Designing a minibinder against a putative quinol monooxygenase

The surface covered by the binder consists of helices and neighbouring strands of a putative quinol monooxygenase from Hyphomicrobiales, and it mixes hydrophobic, polar and charged side chains. The 88-residue binder meets it with helix 1, helix 3 and a loop. Every structure and binding outcome here is computed, not measured.

Target sequence: MIAMITRRGVPDFATLAVGAATQGRNGMTKGTRGAPPLSRGEMQNLYVQIAELEIDPVQLEDYKAAVEEQIATAVSEEAGVLVLYAVAERENPSHVRVFEIYRDTDAYRSHLESAHFKKYKAATAKMVKSLKLIQATPVVLGAKDLNGHDMERRLAD

Starting binder, the first running best: NEEEKEEKKKEIKEELKKLLKLAFKFLKAQKEHGEKESEKILAYLMKEYIRLKKKLAELDEDNPELEHMLVVIEIIIEEIIKERKKKQ

Predicted structure:
């Protein structure tokens, strides 16, 4: 199917602007001449993490509202928060994963100290059955830049 | 040395994982325990939180993953305390 070309239906990966990367020499197309979004040094400084959460199924909708508010606030207010994508397994929606990219460890620490992060964790503490943090090293980071106008139309659907 | 620091960090991480699991479990199941048992569990959580926070600080190095775990544990402990005050 053509779903890969029409990934507009997967908005969680659609809003990466700068930081979506041409993948070095082998990944660069001949027609592409722009500067890469991040230098090699900036890529090495990124703090990348996957959070795995098990959510109480009865409270899943309340959790979704809370994490939506927290992520929207973080992305809007913290220049050092580059990516926060929360997704749920289609066949087990209470199993949530958050893919996180921060400019550096200082940005990550600032996020942990923010009022919106603490509010989110306090509000969801009884909704979360378990939390696992997985530090990651980027292999490749790719995304298309989609404007918020397109996402609003799809979400309203 | 560097190797000793890495072993200590790994140990702290495992202890934090165990403490985090206990904190989540106790917060959800607090009413399933008697008052004496609940006091002991909360005291244990607070004592271990303080101990592990000090151990992490003694490494004198940047450990943001472990700091994240500490922040979450602290918030859960605060929520446990709030629920106990409501019972009074």
């Amino acid at each position: 199917m053509i779903a890969m070309i029409t990934r507009r239906g997967v908005p969680d990966f659609a809003t990466l602007a700068v930081g979506a990367a041409t993948q070095g020499r082998n990944g660069m197309t001949k027609g592409t001449r722009g500067a890469p979004p991040l230098s090699r040094g900036e890529m090495q400084n990124l703090y990348v993490q996957i959070a795995e959460l098990e959510i109480d199924p009865v409270q899943l909708e309340d959790y979704k509202a809370a994490v939506e508010e927290q992520i929207a606030t973080a992305v809007s207010e913290e220049a050092g928060v580059l990516v926060l994508y929360a997704v749920a397994e289609r066949e087990n929606p209470s199993h949530v994963r958050v893919f996180e990219i921060y400019r550096d460890t200082d940005a990550y620490r600032s996020h942990l100290e923010s009022a919106h992060f603490k509010k989110y964790k306090a509000a969801t503490a009884k909704m979360v059955k378990s939390l696992k943090l997985i530090q990651a090293t980027p292999v490749v980071l790719g995304a298309k830049d989609l404007n918020g106008h397109d996402m609003e139309r799809r979400l309203a659907d | 040395n560097e190797e000793e620091k890495e072993e200590k960090k790994k140990e702290i991480k495992e202890e934090l994982k165990k403490l985090l699991k206990l904190a989540f479990k106790f917060l959800k199941a607090q009413k399933e325990h008697g008052e004496k048992e609940s006091e002991k569990i909360l005291a244990y959580l607070m004592k271990e939180y303080i101990r592990l926070k000090k151990k992490l600080a003694e490494l004198d190095e940047d450990n943001p993953e472990l700091e994240h775990m500490l922040v979450v544990i602290e918030i859960i402990i605060e929520e446990i305390i709030k629920e106990r005050k409501k019972k009074q």

1. Binder P64 rests against target Y47, T105 and Y108. Binder H68 hydrogen-bonds to target Y108 among L112, F117 and L133, and binder E83 forms a salt bridge with target K126. Does P64→Q/H68→W/E83→S attach better than the starting design? Prediction: No, far less well. The variant cannot be placed reliably on the target, so its contacts are unknown. Tryptophan may crowd the pocket, but losing the proline or the salt bridge could matter as much.

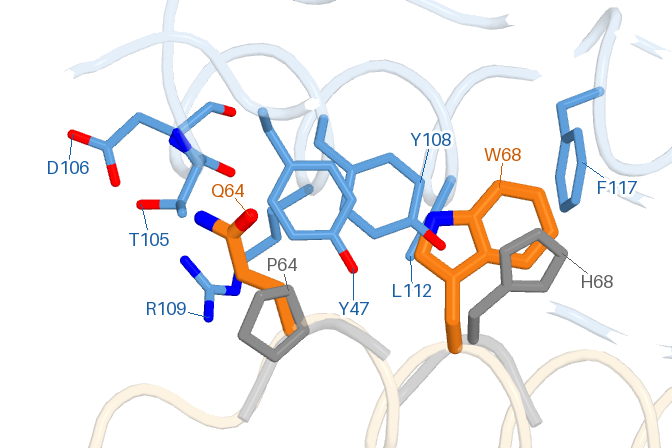
H68→W and P64→Q overlaid on the earlier pose near target Y47, Y108 and F117, with old side chains gray, new ones orange and target residues blue. Dashes in these pictures mark polar contacts in a single prediction; the description keeps to bonds found in a majority of the models.

2. Binder E79, on helix 3, lies against target A122. Is the E79→W version a better binder than the running best? Prediction: No, it is a far poorer one. No dependable binding arrangement emerges. A bulky indole probably cannot fit so close to the target helix.

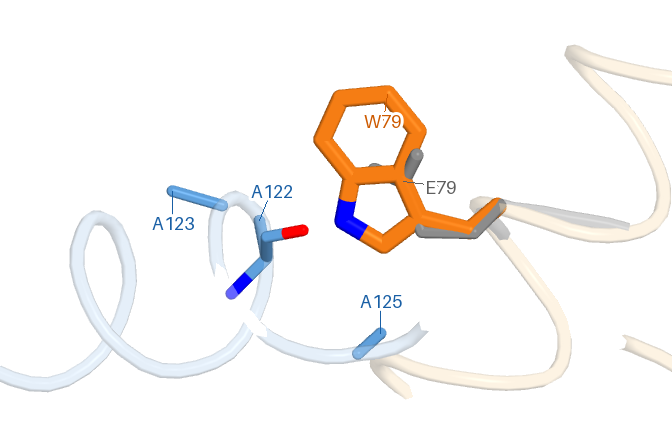
E79→W overlaid on the earlier pose, with target A122, A123 and A125.

3. Binder F24, on helix 1, covers target V128, S130 and L131. Should F24→L be considered a gain-of-binding variant? Prediction: No, it loses binding. Leucine reaches only S130, and elsewhere binder D62 loses its hydrogen bond to target T105. The smaller side chain seems unable to span the hydrophobic patch that the ring covers.

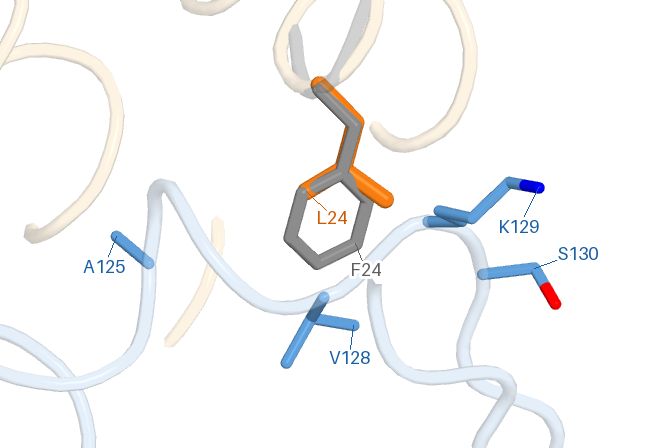
F24→L beside target V128 and S130, with the old binder overlaid on the new pose.

4. On helix 3, binder E65 lies against target L133 and Q135, while binder V71 grazes target L112 and F117. How does E65→V/V71→R change affinity? Prediction: It probably lowers it sharply. The model finds no trustworthy pose. Valine gives up a polar group beside the target strand, and arginine brings a long, charged side chain toward hydrophobic residues. Either could be responsible.

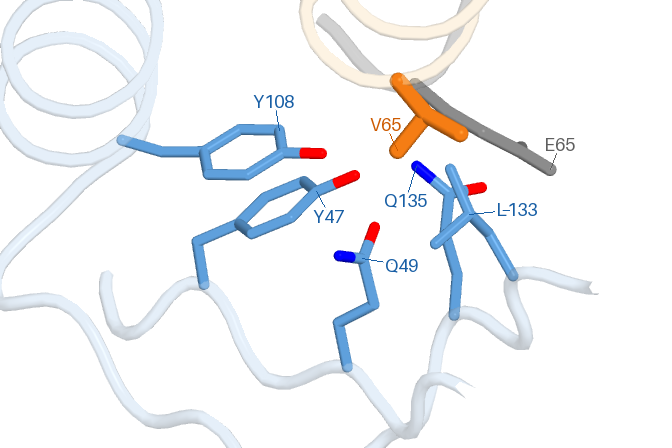
E65→V overlaid on the earlier pose, with target Q49, L133 and Q135.

5. Binder L22 has no lasting contact with the target, whereas binder H68 occupies the pocket formed by target Y108, L112, F117 and L133. What does L22→E/H68→K do to complex formation? Prediction: Complex formation is strongly disfavoured. The binder's position becomes uncertain. A positive lysine may suit this pocket poorly, although the effect of L22→E is not tested separately.

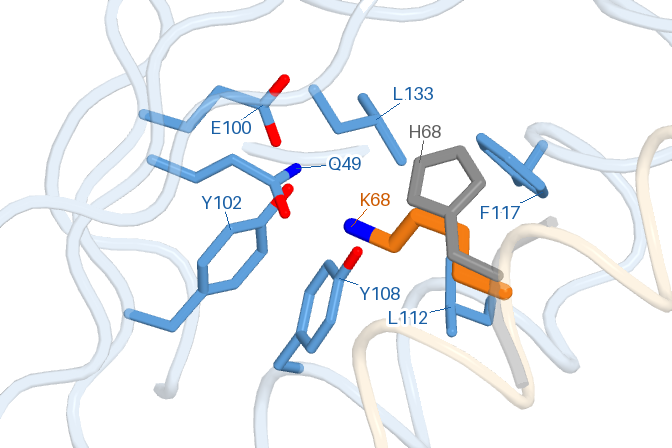
H68→K overlaid on the earlier pose, with target Y108, L112, F117 and L133.

6. Binder D62, in the loop, hydrogen-bonds to target T105 and forms a salt bridge with target R109. Binder V72 sits against target K121 and L131. Is D62→S/V72→I deleterious to binding? Prediction: Yes, it is deleterious. S62 offers R109 only a hydrogen bond, and I72 keeps K121 but leaves L131. Binder L20, F24 and E65 also lose contact with target L131, S130 and L133, respectively. The missing charge may weaken the loop's hold, or the larger isoleucine may lift the binder off the strand.

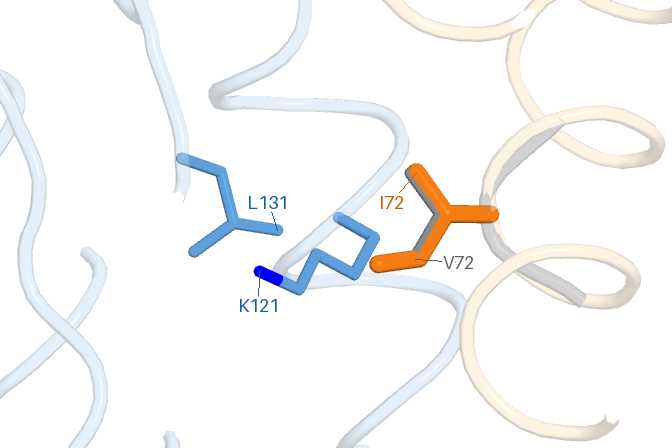
V72→I beside target K121 and L131, with the old binder overlaid on the new pose.

7. Binder D62 and E67 both pair with the positive charge of target R109, D62 also bonds to target T105, and binder E65 adjoins target L133 and Q135. Does the binder attach better after D62→Y/E65→H/E67→H? Prediction: No, it attaches less well. Y62 leans on T105 and R109, H65 keeps the same neighbours, and H67 meets target L112. Binder F24 also slips off target S130. The salt bridges to R109 are gone, and ring contacts probably do not make up for them.

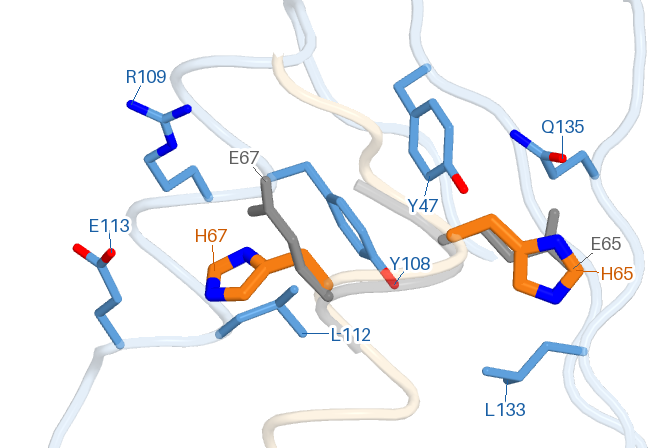
E65→H and E67→H, with target R109, L112, L133 and Q135.

8. Binder E65 rests on target L133 and Q135, and binder M69 only brushes L133. Is the E65→Q/M69→L version a better binder than the running best? Prediction: Yes, it is the better binder, and it becomes the running best. Q65 stays against L133 and hydrogen-bonds to its backbone and to target Q49, while L69 settles onto L133. An amide can donate hydrogen bonds that a carboxylate cannot, and leucine appears to fit more snugly. Both changes may contribute.

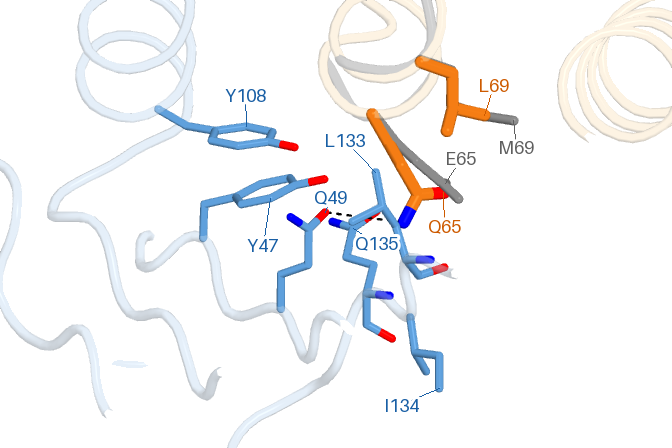
E65→Q and M69→L, with target Q49, L133 and Q135.

9. Binder P64 nestles among target Y47, T105 and Y108, and binder L69 covers target L133. Is P64→K/L69→I a gain-of-binding variant? Prediction: No, it loses a great deal of binding. K64 keeps the proline's neighbours but places a positive charge next to target R109. I69 scarcely reaches L133, and binder Q65 loses its hydrogen bond to target Q49. Repulsion, looser packing and the loss of a rigid proline at the start of helix 3 are all plausible causes.

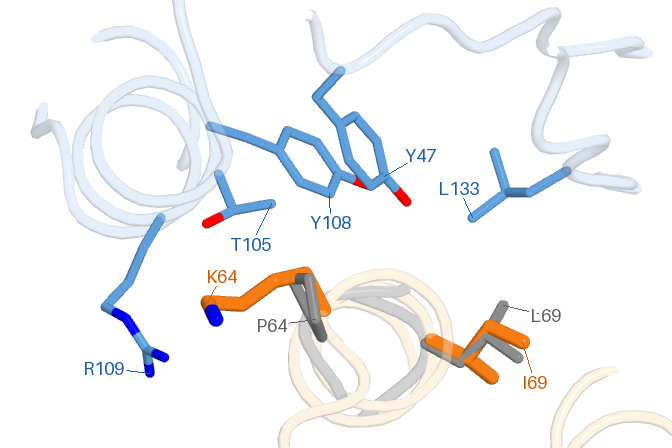
P64→K and L69→I, with target Y47, Y108, R109 and L133.

10. Binder H68 hydrogen-bonds to target Y108 and fits against that residue, L112, F117 and L133. How does H68→E change affinity? Prediction: It probably raises it, and this variant is the new running best. E68 retains those contacts and adds a hydrogen bond to target Q49. The pocket looks largely hydrophobic, but its polar groups apparently favor a slim hydrogen-bond acceptor. That would also fit the poor predictions for the variants carrying tryptophan or lysine here.

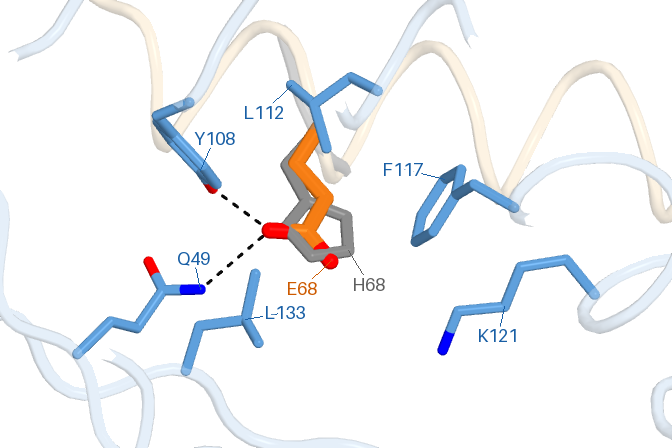
H68→E, with target Q49, Y108, L112, F117 and L133.

11. On helix 1, binder K13 skims target L133, binder F24 covers target V128, S130 and L131, and binder L27 meets target A125 and K126. What does K13→Q/F24→Y/L27→I do to complex formation? Prediction: Complex formation is favoured, so all three changes are carried forward. Q13 makes no persistent contact, Y24 lies on A125 and V128, and I27 keeps the same partners. Tyrosine preserves the aromatic ring that leucine lacks at position 24, but the contacts do not show which change produces the gain.

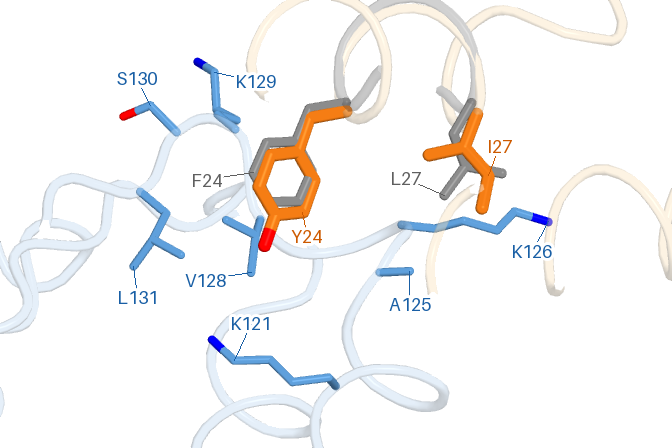
F24→Y and L27→I, with target A125, K126 and V128.

12. Binder L22, on helix 1, does not engage the target. Is L22→Q deleterious to binding? Prediction: No, it is neutral, and the running best stands. Q22 also stays clear of the target, which probably explains why a polar side chain is tolerated.

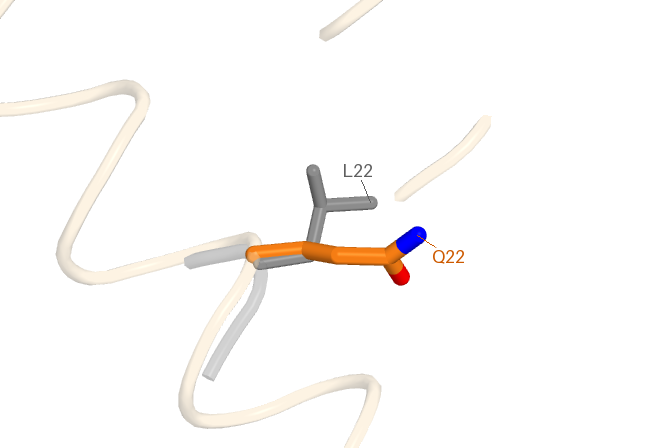
L22→Q, with no target residue close enough to draw.

13. Binder V71 makes only glancing contact with target L112 and F117. Does the binder attach better after V71→I? Prediction: No, about as before, so the change is not kept. I71 sits more firmly against L112, but an extra methylene at this margin seems to add too little to matter.

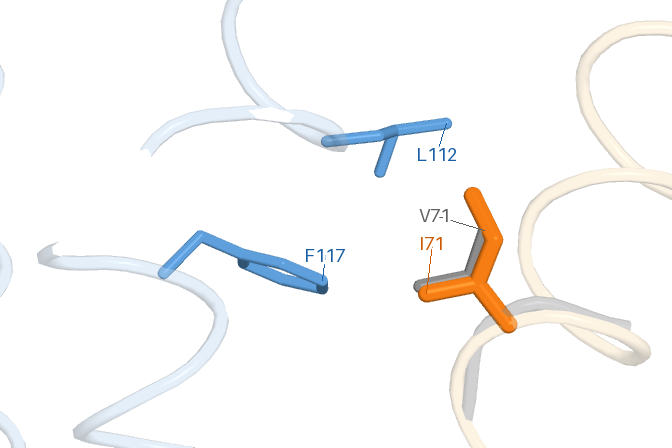
V71→I, with target L112 and F117.

14. Neither binder K17 nor binder L22 holds a regular contact with the target. Is the K17→E/L22→Q version a better binder than the running best? Prediction: No, they are on par, and the running best stays. E17 comes just within reach of target K132, and Q22 remains apart. Binder Y24 gains contact with target S130 while binder K28 loses target K126. The new acid is probably too loosely placed to benefit from the nearby lysine.

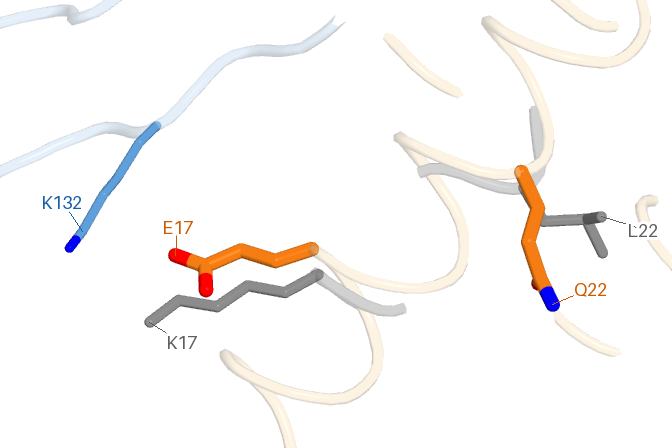
K17→E and L22→Q, with target K132.

15. In the running best, binder D62 forms a salt bridge with target R109. Should D62→I be considered a gain-of-binding variant? Prediction: No, it loses binding. The binder adopts a different pose, in which I62 touches target Y47, T105, Y108 and R109 and its backbone hydrogen-bonds to target Q135. This change isolates position 62. Together with the serine and tyrosine variants, it suggests that the negative charge helps anchor the binder.

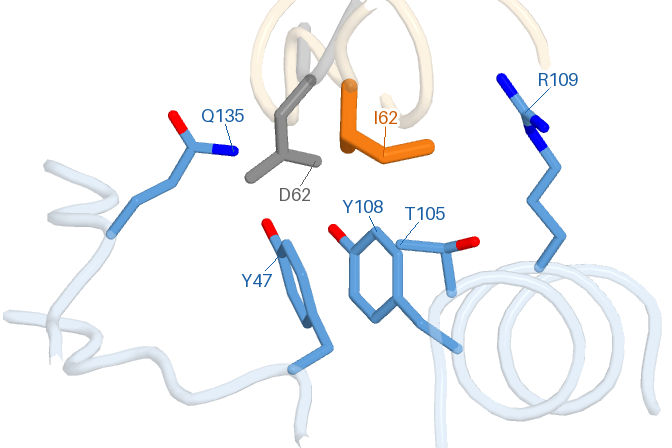
D62→I beside target Y47, Y108, R109 and Q135, with the old binder overlaid on the new pose.

16. Along helix 3, binder I75 lies against target K118, K121 and A122, binder E79 meets A122, and binder E83 pairs with target K126. How does I75→V/E79→D/E83→K change affinity? Prediction: It probably lowers it. V75 keeps the same neighbours, the shorter D79 hardly reaches A122, and K83 puts a like charge beside K126. Trading attraction for repulsion is a likely cause, though the shortened side chains may share the blame.

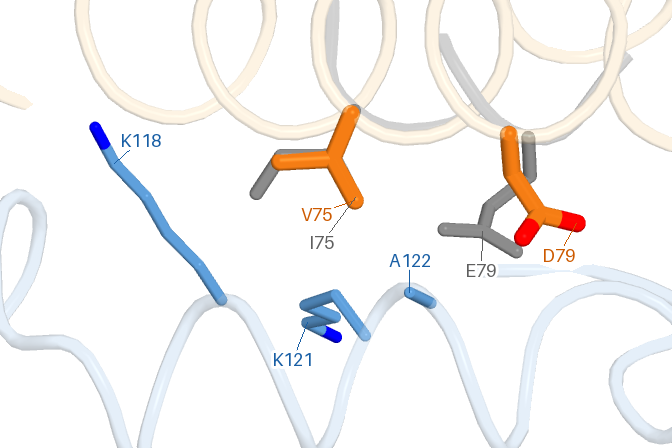
I75→V and E79→D beside target K118, K121 and A122, with the old binder overlaid on the new pose.

17. Binder K9, early in helix 1, has no stable partner on the target. What does K9→G do to complex formation? Prediction: Complex formation is essentially unaffected, and the change is not adopted. G9 likewise stays off the target, while binder E67 adds close contact with target R109. Glycine can destabilize a helix, but any such cost does not show in the predicted binding.

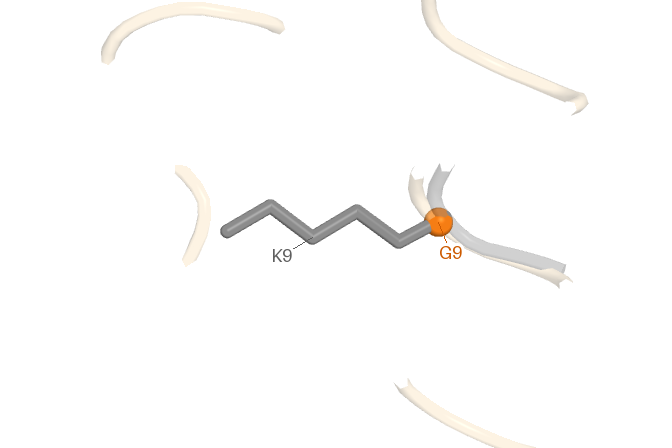
K9→G, with no target residue close enough to draw.

The best design overall is variant 11, which carries K13→Q/F24→Y/L27→I/E65→Q/H68→E/M69→L. It is predicted to bind far better than the starting design, with a confidently modelled interface.

Final binder: NEEEKEEKKKEIQEELKKLLKLAYKFIKAQKEHGEKESEKILAYLMKEYIRLKKKLAELDEDNPQLEELLVVIEIIIEEIIKERKKKQ

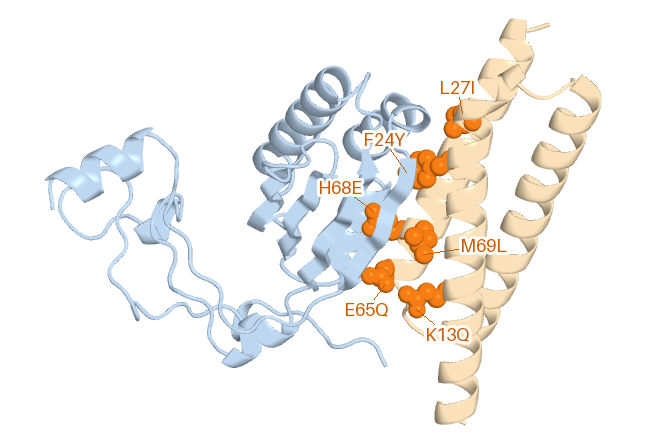
The whole final complex, with the target pale blue, the binder pale orange and side chains that differ from the start as orange spheres.

The predictions favor a binder whose helix 3 combines close packing with well-placed hydrogen bonds. Binder E68 fills the pocket at target Y108, L112, F117 and L133 while bonding to Q49 and Y108. Beside it, the favored pair is an amide at 65, bonding to target Q49 and the L133 backbone, and a leucine at 69 covering L133. Binder P64 fits against target Y47 and Y108, and hydrophobic V72 and I75 continue the interface across target L131 and the helix bearing K121.

On helix 1, the predictions favor an aromatic ring at 24 over target V128, with aliphatic side chains at 20 and 27 meeting target L131 and A125. They also favor keeping acids opposite the target's positive charges, with binder D62 and E67 at R109 and binder E83 at K126. Binder positions 9, 17 and 22 appear tolerant, and isoleucine at 71 brings no clear gain.

The single changes to avoid, by these predictions, are tryptophan at 79, leucine at 24 and isoleucine at 62. Lysine at 64, 68 or 83, tryptophan at 68, valine at 65 and arginine at 71 are also suspect, though each appears only alongside other changes.